The target is an HTH IclR-type domain-containing protein from Alphaproteobacteria, and the binder is a helical miniprotein of 92 residues. Every structure and binding outcome here comes from computation, not measurement.

Target sequence: MTDLLKTDPEHQKNNNHIPDWQNHVLAILASLAASRQTITYADLADLAALPSPHRIHKLADYLEQLIAEDITASRPVRAAVVISKRDHGLPADGFFDCCSGHGLIPDAGESRQALHARLLTAIYQLSSSD

Starting binder: SEEAEIEQLLRELADKGGRAYRTLRIVLRYILSLIRRQKRRPERRRAHAAEAADIMELLKILYKKYGADPEFARYVERAIRTLERFMEKLAQ

Computed backbone of the complex, before any changes:
Amino acid sequence: MTDLLKTDPEHQKNNNHIPDWQNHVLAILASLAASRQTITYADLADLAALPSPHRIHKLADYLEQLIAEDITASRPVRAAVVISKRDHGLPADGFFDCCSGHGLIPDAGESRQALHARLLTAIYQLSSSD
Amino acid sequence: SEEAEIEQLLRELADKGGRAYRTLRIVLRYILSLIRRQKRRPERRRAHAAEAADIMELLKILYKKYGADPEFARYVERAIRTLERFMEKLAQ
């Protein structure tokens, strides 16, 4: 009589582990805020060891998740430190569109550049240890 | 001092181009910020030690990714040695 216990491969793939690159992104965003720095999307993907393929798309999706979490919780927006070289040191349009979708829009007369500066100030002040 | 060593590394790397050196400078500036914050708020030693461990992982990522270039590898190794000494002081 044989024991016929089948291991379902899909059960073995179901884990609640946060991918390592997402943990790296979180740590890098915190470090940038603490050191008052910014980073480009490409450099962030690189430093976080974000796996191919579709690296920038994966990163953008995760950053939008963080934007939603921070705005919903009334926290400063961690993703504000991520900028686009193409957009002259501002975040990509998707950042502002995502913020707008969650109710964070420029004040009356405030440019996107001014909004971004205000968001950076907020995250830099929150992260200050002294 | 560890602070002076990181400042020296940043001076040596200031004009080196490319993503490898750009990302290394970002990490070095974080190390410098951490050392300075530890001096100002030594009571936050435990939190700063956790940050230092995060930085060490970033240096290892850079070493793995770009360390085939021996010049770059030597810069990362210098940063690692400085950070290790800082972390040893935090453990005291």

The target's site includes one helical stretch from His24 to Ser35, a loop carrying Gln37 and Ile39, and another helical stretch with Asp43, Asp46 and Leu47. Ser129 and Asp130 end the chain nearby. The binder faces this surface with its second and third helices and the loop between them. Every swap is in the binder, and each variant is compared with the incumbent, the best design so far.

What happens with Lys39 to Arg and Leu58 to Phe? Lys39 has no lasting contact with the target, while Leu58, in the third helix, rests on target Ile28 and Leu47.

Prediction: Binding is much stronger in the model, and both swaps enter the incumbent. Phe58 keeps those partners and adds target Ala27, while Arg39 stays out of contact. The larger ring probably fills this nonpolar patch better, though neither swap is tested alone.

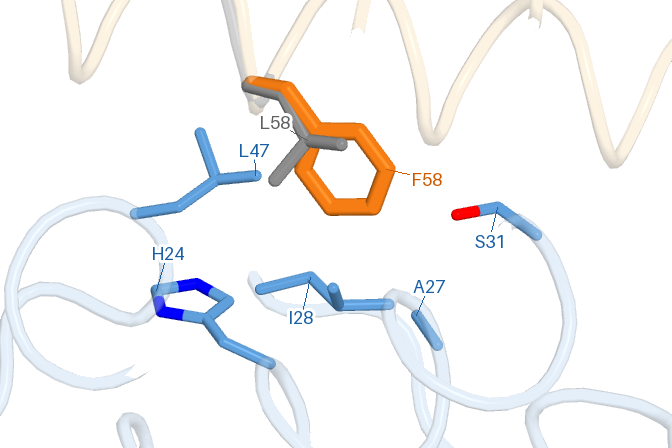
Leu58 to Phe near target Ala27, Ile28 and Leu47, with the old side chain gray (overlaid on the new pose), the new one orange and target residues blue. Each close-up shows one of several predicted models, with close polar atoms joined by dashes; only those that persist from model to model count as bonds in the text.

How about Arg19 to Asn, Arg41 to Tyr and Lys65 to Arg? Arg19 forms salt bridges with target Asp43 and Asp46, Arg41 hydrogen-bonds to the backbone of target Ser129, and Lys65 pairs with Asp46 close to the target's positive Arg55.

Prediction: Computed affinity is about the same, so the incumbent stays. Arg65 preserves the salt bridge, while Asn19 and Tyr41 only graze the target. The contacts given up appear dispensable here.

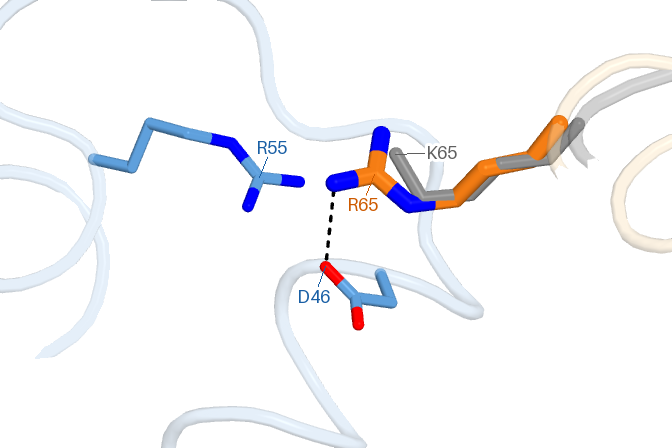
Lys65 to Arg beside target Asp46 and Arg55.

What do Arg37 to Phe and Glu57 to Arg do? Arg37, in the second helix, makes a salt bridge with target Asp130, and Glu57, in the third, brushes target His24.

Prediction: The pair is expected to impair binding severely. Phe37 lies against target Ala34, Arg57 makes only glancing contacts, and binder Ser33 and Arg44 lose hydrogen bonds. The lost charge pair may matter, but so may the reversed charge at 57.

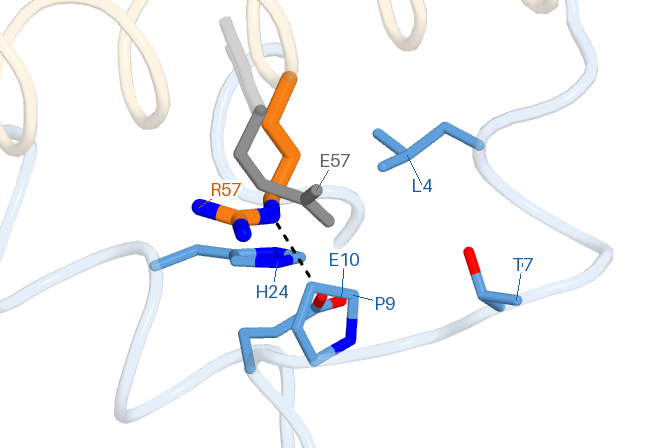
Glu57 to Arg near target Pro9, Glu10 and His24.

And Arg37 to Gln with Arg44 to Phe? Both arginines pair with target Asp130, and Arg44, in the loop, also hydrogen-bonds to the backbone of target Ser129.

Prediction: Modelled affinity decreases sharply. Gln37 hardly reaches the target, Phe44 has no stable contact, and binder His48 lets go of Asp130. Removing both positive charges plausibly releases the target's acidic tail.

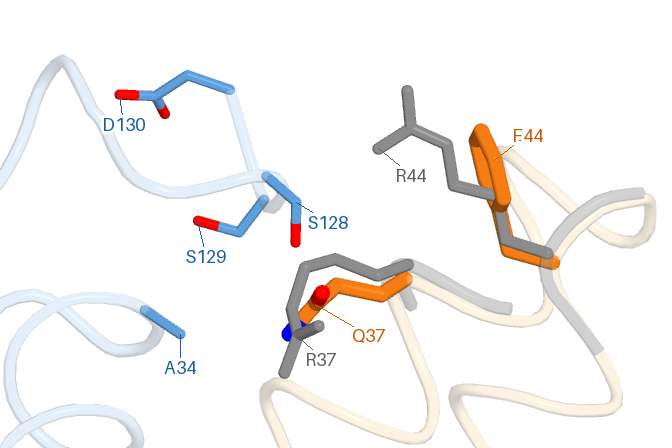
Arg37 to Gln and Arg44 to Phe near target Ser129 and Asp130.

What follows from Ile26 to Ala and Phe58 to Tyr? Ile26, in the second helix, touches target Ile39 and shares a backbone hydrogen bond with target Gln37. Phe58 covers target Ala27, Ile28 and Leu47.

Prediction: This variant is far less likely to bind, by the model, which cannot place it reliably. Alanine removes nonpolar bulk and tyrosine brings a hydroxyl to a greasy patch, so either could be responsible.

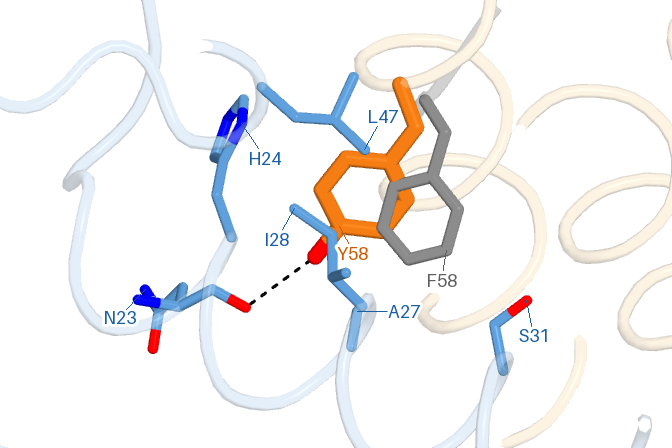
Phe58 to Tyr with target Ala27, Ile28 and Leu47.

What if the third helix takes Phe58 to Leu, Ile61 to Glu and Leu62 to Ile? All three original residues touch target Leu47. Phe58 also meets target Ala27 and Ile28, and Ile61 meets target His24 and Ala49.

Prediction: Predicted binding is much weaker. Leu58 loses Ala27 and Glu61 disengages, although Ile62 holds on to Leu47. A smaller side chain and a new charge probably erode the nonpolar face together.

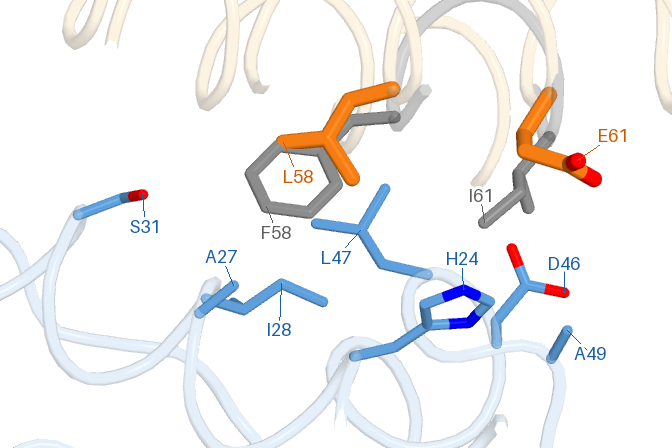
Phe58 to Leu and Ile61 to Glu near target His24, Ala27, Leu47 and Ala49.

How do Ser33 to Gly and Glu57 to Tyr fare? Ser33, in the second helix, hydrogen-bonds to the backbone of target Ala34 and touches target Ser35. Glu57 only skims target His24.

Prediction: Computed affinity falls steeply. Tyr57 packs against His24 and hydrogen-bonds to it, but binder Ile61 loses that histidine and Gly33 makes no lasting contact. Glycine may loosen the helix, or tyrosine may displace its neighbor.

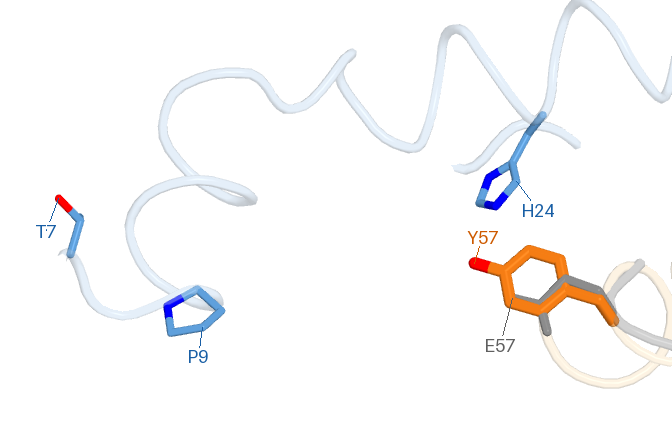
Glu57 to Tyr beside target Thr7, Pro9 and His24.

What comes of Tyr30 to Leu, Arg37 to Asn and Lys65 to Tyr? Tyr30, in the second helix, lies on target Ser31 and Ser35. Arg37 and Lys65 pair with target Asp130 and Asp46, respectively.

Prediction: The model expects weaker binding. Leu30 meets target Ser31 and Leu32, and Tyr65 hydrogen-bonds to target Arg55, but Asn37 is nearly detached. Both salt bridges go, as do those from binder Arg19 to Asp43 and Arg44 to Asp130, which may outweigh the gains.

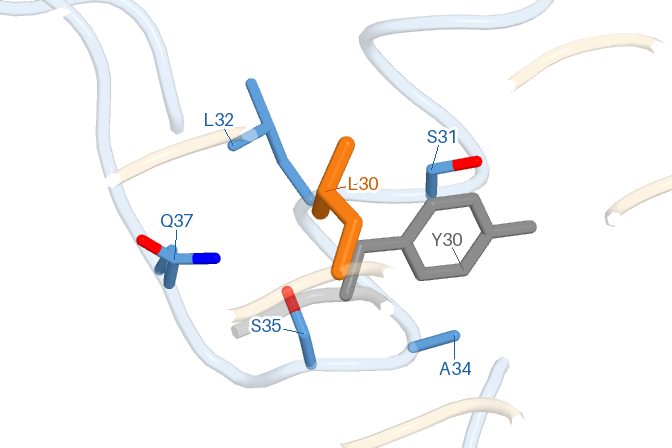
Tyr30 to Leu near target Ser31, Leu32 and Ser35.

What about Ile26 to Phe, Tyr30 to Lys and Ile61 to Val? The outgoing side chains touch target Ile39, target Ser31 and Ser35, and target His24, Leu47 and Ala49, respectively.

Prediction: Binding becomes far less likely in the model, and no dependable pose emerges. Crowding at 26, a charge at 30 and shorter reach at 61 are all possible causes.

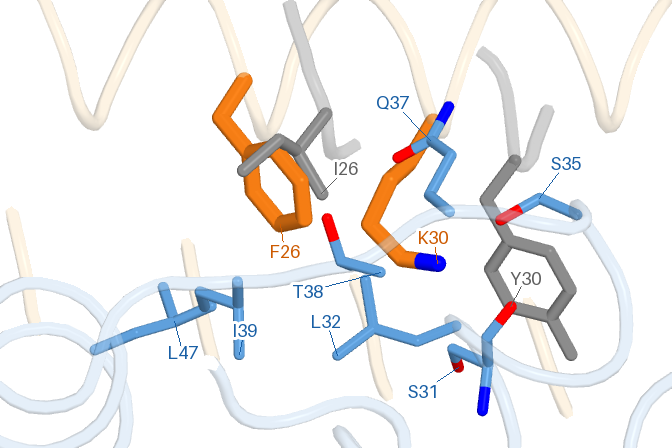
Ile26 to Phe and Tyr30 to Lys with target Ser31, Leu32, Ser35 and Ile39.

What is the effect of Ile26 to Leu, Glu57 to Asp and Leu62 to Phe? Ile26 sits against target Ile39, Glu57 at the edge of target His24, and Leu62 on target Leu47.

Prediction: A large drop in affinity is computed. Leu26 adds target Leu32, Asp57 has no steady partner, and Phe62 still touches Leu47. These contacts do not readily explain the loss.

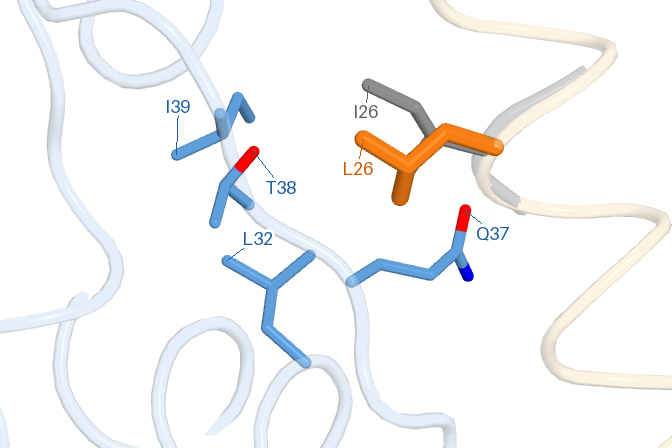
Ile26 to Leu among target Leu32, Gln37 and Ile39.

Suppose Ile26 to Leu comes with Gln8 to Glu and Glu57 to Met? Gln8, in the first helix, has no regular target contact. Ile26 again starts on target Ile39, and Glu57 just reaches target His24.

Prediction: Predicted affinity increases, and all three swaps are carried forward. Leu26 spans target Leu32 and Ile39, Met57 settles against His24, and Glu8 remains uninvolved. Better nonpolar packing is the likely reason. Since Leu26 appears in both variants, the previous loss probably came from Asp57 or Phe62.

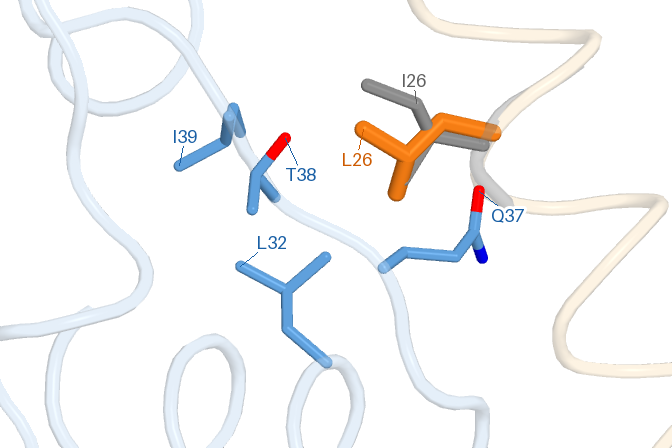
Ile26 to Leu with target Leu32, Gln37, Thr38 and Ile39.

What happens when the second helix takes Arg22 to Lys, Arg37 to Val and Arg40 to Met? Arg22 pairs with target Asp43 near the like charge of target Lys85. Arg37 rests against target Asp130, which Arg40 only grazes.

Prediction: Modelled binding is far weaker, with no trustworthy pose to inspect. Less positive charge near the target's tail, a shorter reach to Asp43 or valine's poor fit in helices could each contribute.

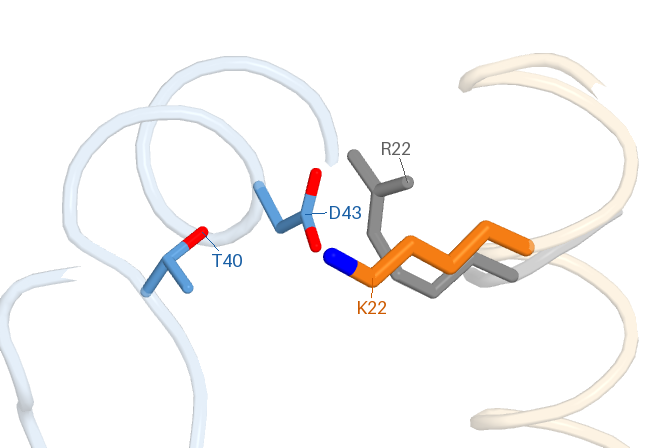
Arg22 to Lys with target Thr40 and Asp43.

How does the binder respond to Arg37 to Phe and Phe58 to Met? Arg37 touches target Asp130, and Phe58 now contacts target Ala27, Ile28, Ser31 and Leu47.

Prediction: These swaps are predicted to impair binding greatly. Phe37 lies on target Ser129, Met58 loses Ser31, and binder Leu26 leaves target Leu32. Flexible methionine may fill the patch less well than a broad, rigid ring.

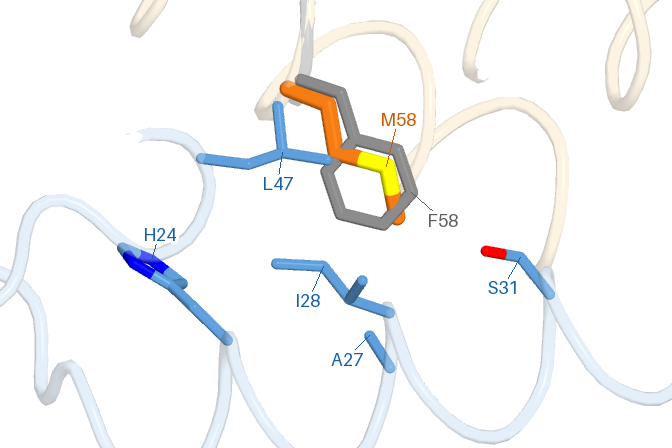
Phe58 to Met near target Ala27, Ile28, Ser31 and Leu47.

And Arg37 to Ile, Phe58 to Ser and Tyr66 to Asn? Arg37 meets target Asp130, Phe58 occupies the patch around target Ile28, and Tyr66, in the third helix, hydrogen-bonds to target Asp46.

Prediction: By the model, this variant is much less likely to bind, and its placement is uncertain. Serine would leave the patch largely uncovered and asparagine may fall short of Asp46, but the effects cannot be separated.

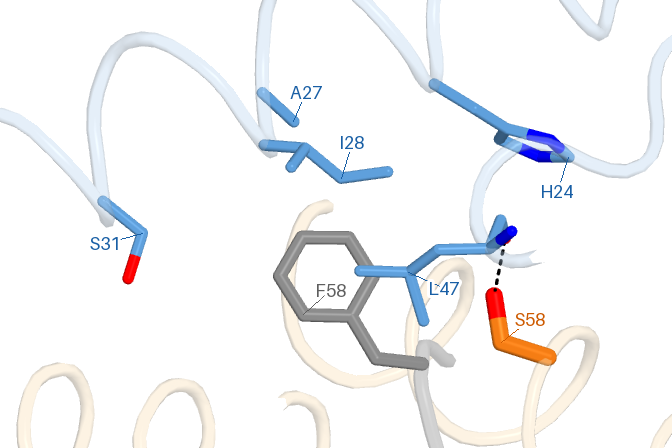
Phe58 to Ser with target Ala27, Ile28, Ser31 and Leu47.

What do Met57 to Arg and Phe58 to Gln bring? Met57 lies on target His24, and its neighbor Phe58 on target Ala27, Ile28, Ser31 and Leu47.

Prediction: Expected affinity decreases substantially. Arg57 still touches His24, but Gln58 retains only Ile28 and Leu47. A polar amide is probably a poor partner for those hydrocarbon side chains, and the new charge may add to the cost.

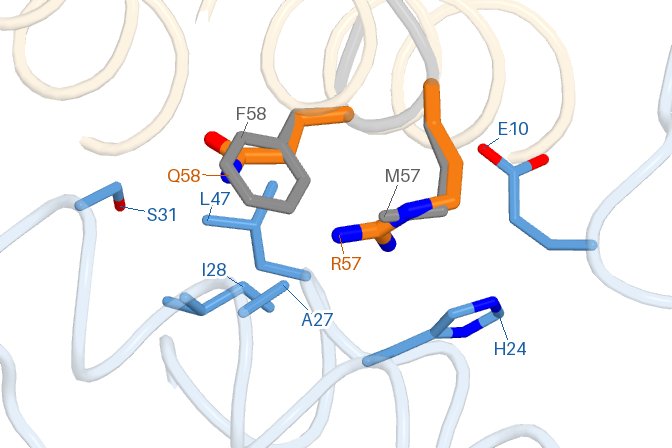
Met57 to Arg and Phe58 to Gln near target His24, Ile28 and Leu47, with the old binder overlaid on the new pose.

What about Thr23 to Leu and Tyr30 to Met, both in the second helix? Thr23 touches target Leu47, and Tyr30 lies across target Ser31 and Ser35.

Prediction: Predicted binding is stronger, and both swaps join the incumbent. Leu23 rests on target Asp43, and Met30 on target Ser31 and Leu32. Binder Ser33 regains its hydrogen bond to target Ala34, though Phe58 loses Leu47. Leucine's preference for helices and methionine's nonpolar contact may both help. Leu30 also reached Leu32 in a losing variant, so that contact is no guarantee.

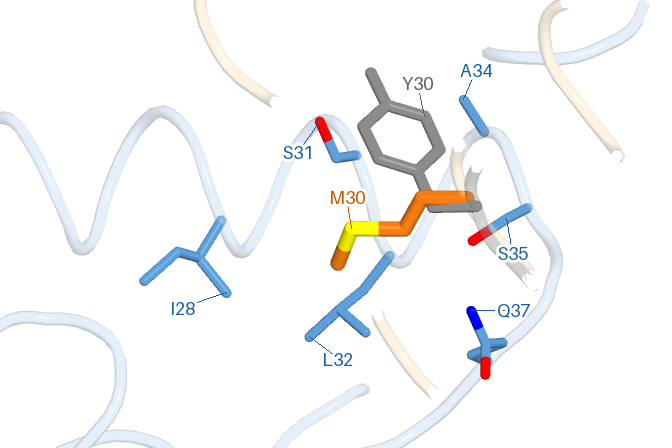
Tyr30 to Met near target Ser31, Leu32 and Ser35.

Where do Arg41 to His and Asp54 to Asn lead? Arg41, in the loop, now hydrogen-bonds to the backbone of target Asp130, and Asp54, in the third helix, touches target Ala27.

Prediction: Modelled binding is essentially unchanged, and the incumbent remains. His41 bonds to the backbone of target Ser129, and Asn54 keeps Ala27. Neither contact seems to need a charge.

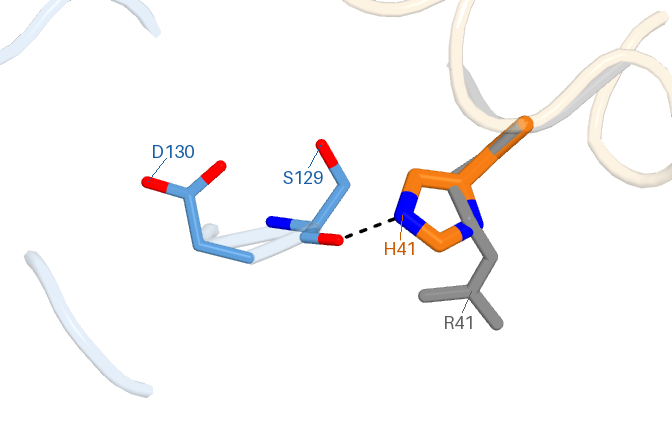
Arg41 to His beside target Ser129 and Asp130, with the old binder overlaid on the new pose.

How about Arg29 to Lys, Ser33 to Ile and Arg41 to Val? Each original residue makes a hydrogen bond: Arg29 to target Gln37, Ser33 to the backbone of target Ala34, and Arg41 to that of target Asp130.

Prediction: Computed affinity holds about level, so the swaps are not kept. All three bonds disappear, though Lys29 still touches Gln37 and Ile33 touches target Ser35. Such peripheral bonds may add little, since water can replace them.

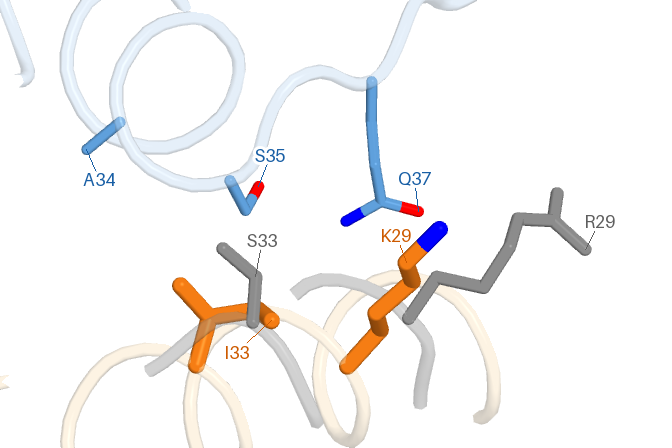
Arg29 to Lys and Ser33 to Ile near target Ala34, Ser35 and Gln37.

What happens with Arg37 to Phe and Arg41 to His? In this incumbent, Arg37 leans on target Ala34, while Arg41 bonds to the backbone of target Asp130.

Prediction: The model sees little difference, and the incumbent stands. Phe37 and His41 both contact target Ser129, and His41 hydrogen-bonds to its backbone. Phe37 is tolerated here, which suggests that its earlier losses depended on the accompanying swaps or on Arg37 then touching Asp130.

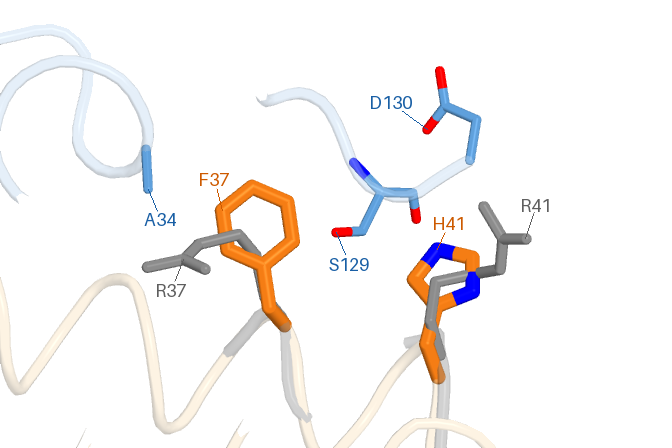
Arg37 to Phe and Arg41 to His near target Ala34, Ser129 and Asp130.

The best design overall carries Gln8 to Glu, Thr23 to Leu, Ile26 to Leu, Tyr30 to Met, Lys39 to Arg, Glu57 to Met and Leu58 to Phe. Its predicted binding is far stronger than the starting binder's, and its interface is modelled with confidence.

Final binder: SEEAEIEELLRELADKGGRAYRLLRLVLRMILSLIRRQRRRPERRRAHAAEAADIMMFLKILYKKYGADPEFARYVERAIRTLERFMEKLAQ

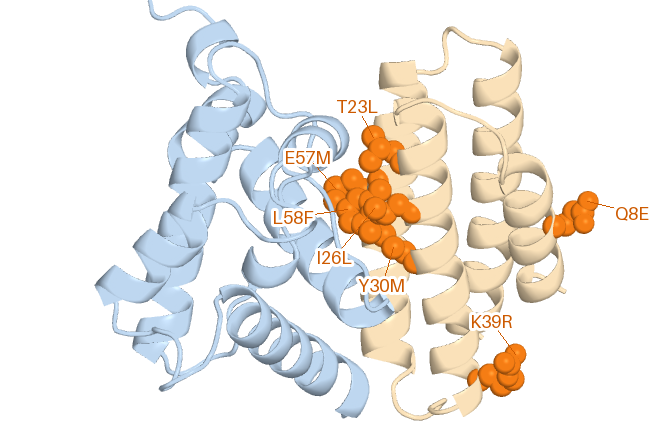
The final complex, with the target pale blue, the binder pale orange and side chains that differ from the start shown as orange spheres.

For this target, the predictions favor a well-fitted nonpolar center, with the caveat that swaps always came in groups. Binder Phe58 against target Ala27, Ile28 and Ser31 has the best support, since every variant replacing it fares far worse. Around it, the favored binder residues are Leu26 and Met30 at target Leu32, Met57 and Ile61 at target His24, Val27 and Leu62 at target Leu47, and Leu23 beside target Asp43.

At the edges, the favored design meets target Asp43 and Asp46 with Arg19, Arg22, Lys65 and Tyr66, and holds the target's tail with Arg44. Binder positions 19, 29, 33, 41 and 54 accept some substitutions, as do 65 (arginine) and, in the final setting, 37. The predictions argue against smaller or polar side chains at 58, charges at 30, 57 or 61, alanine or phenylalanine at 26, glycine at 33, and removing several arginines that face the target's acidic tail when those swaps leave little contact in their place.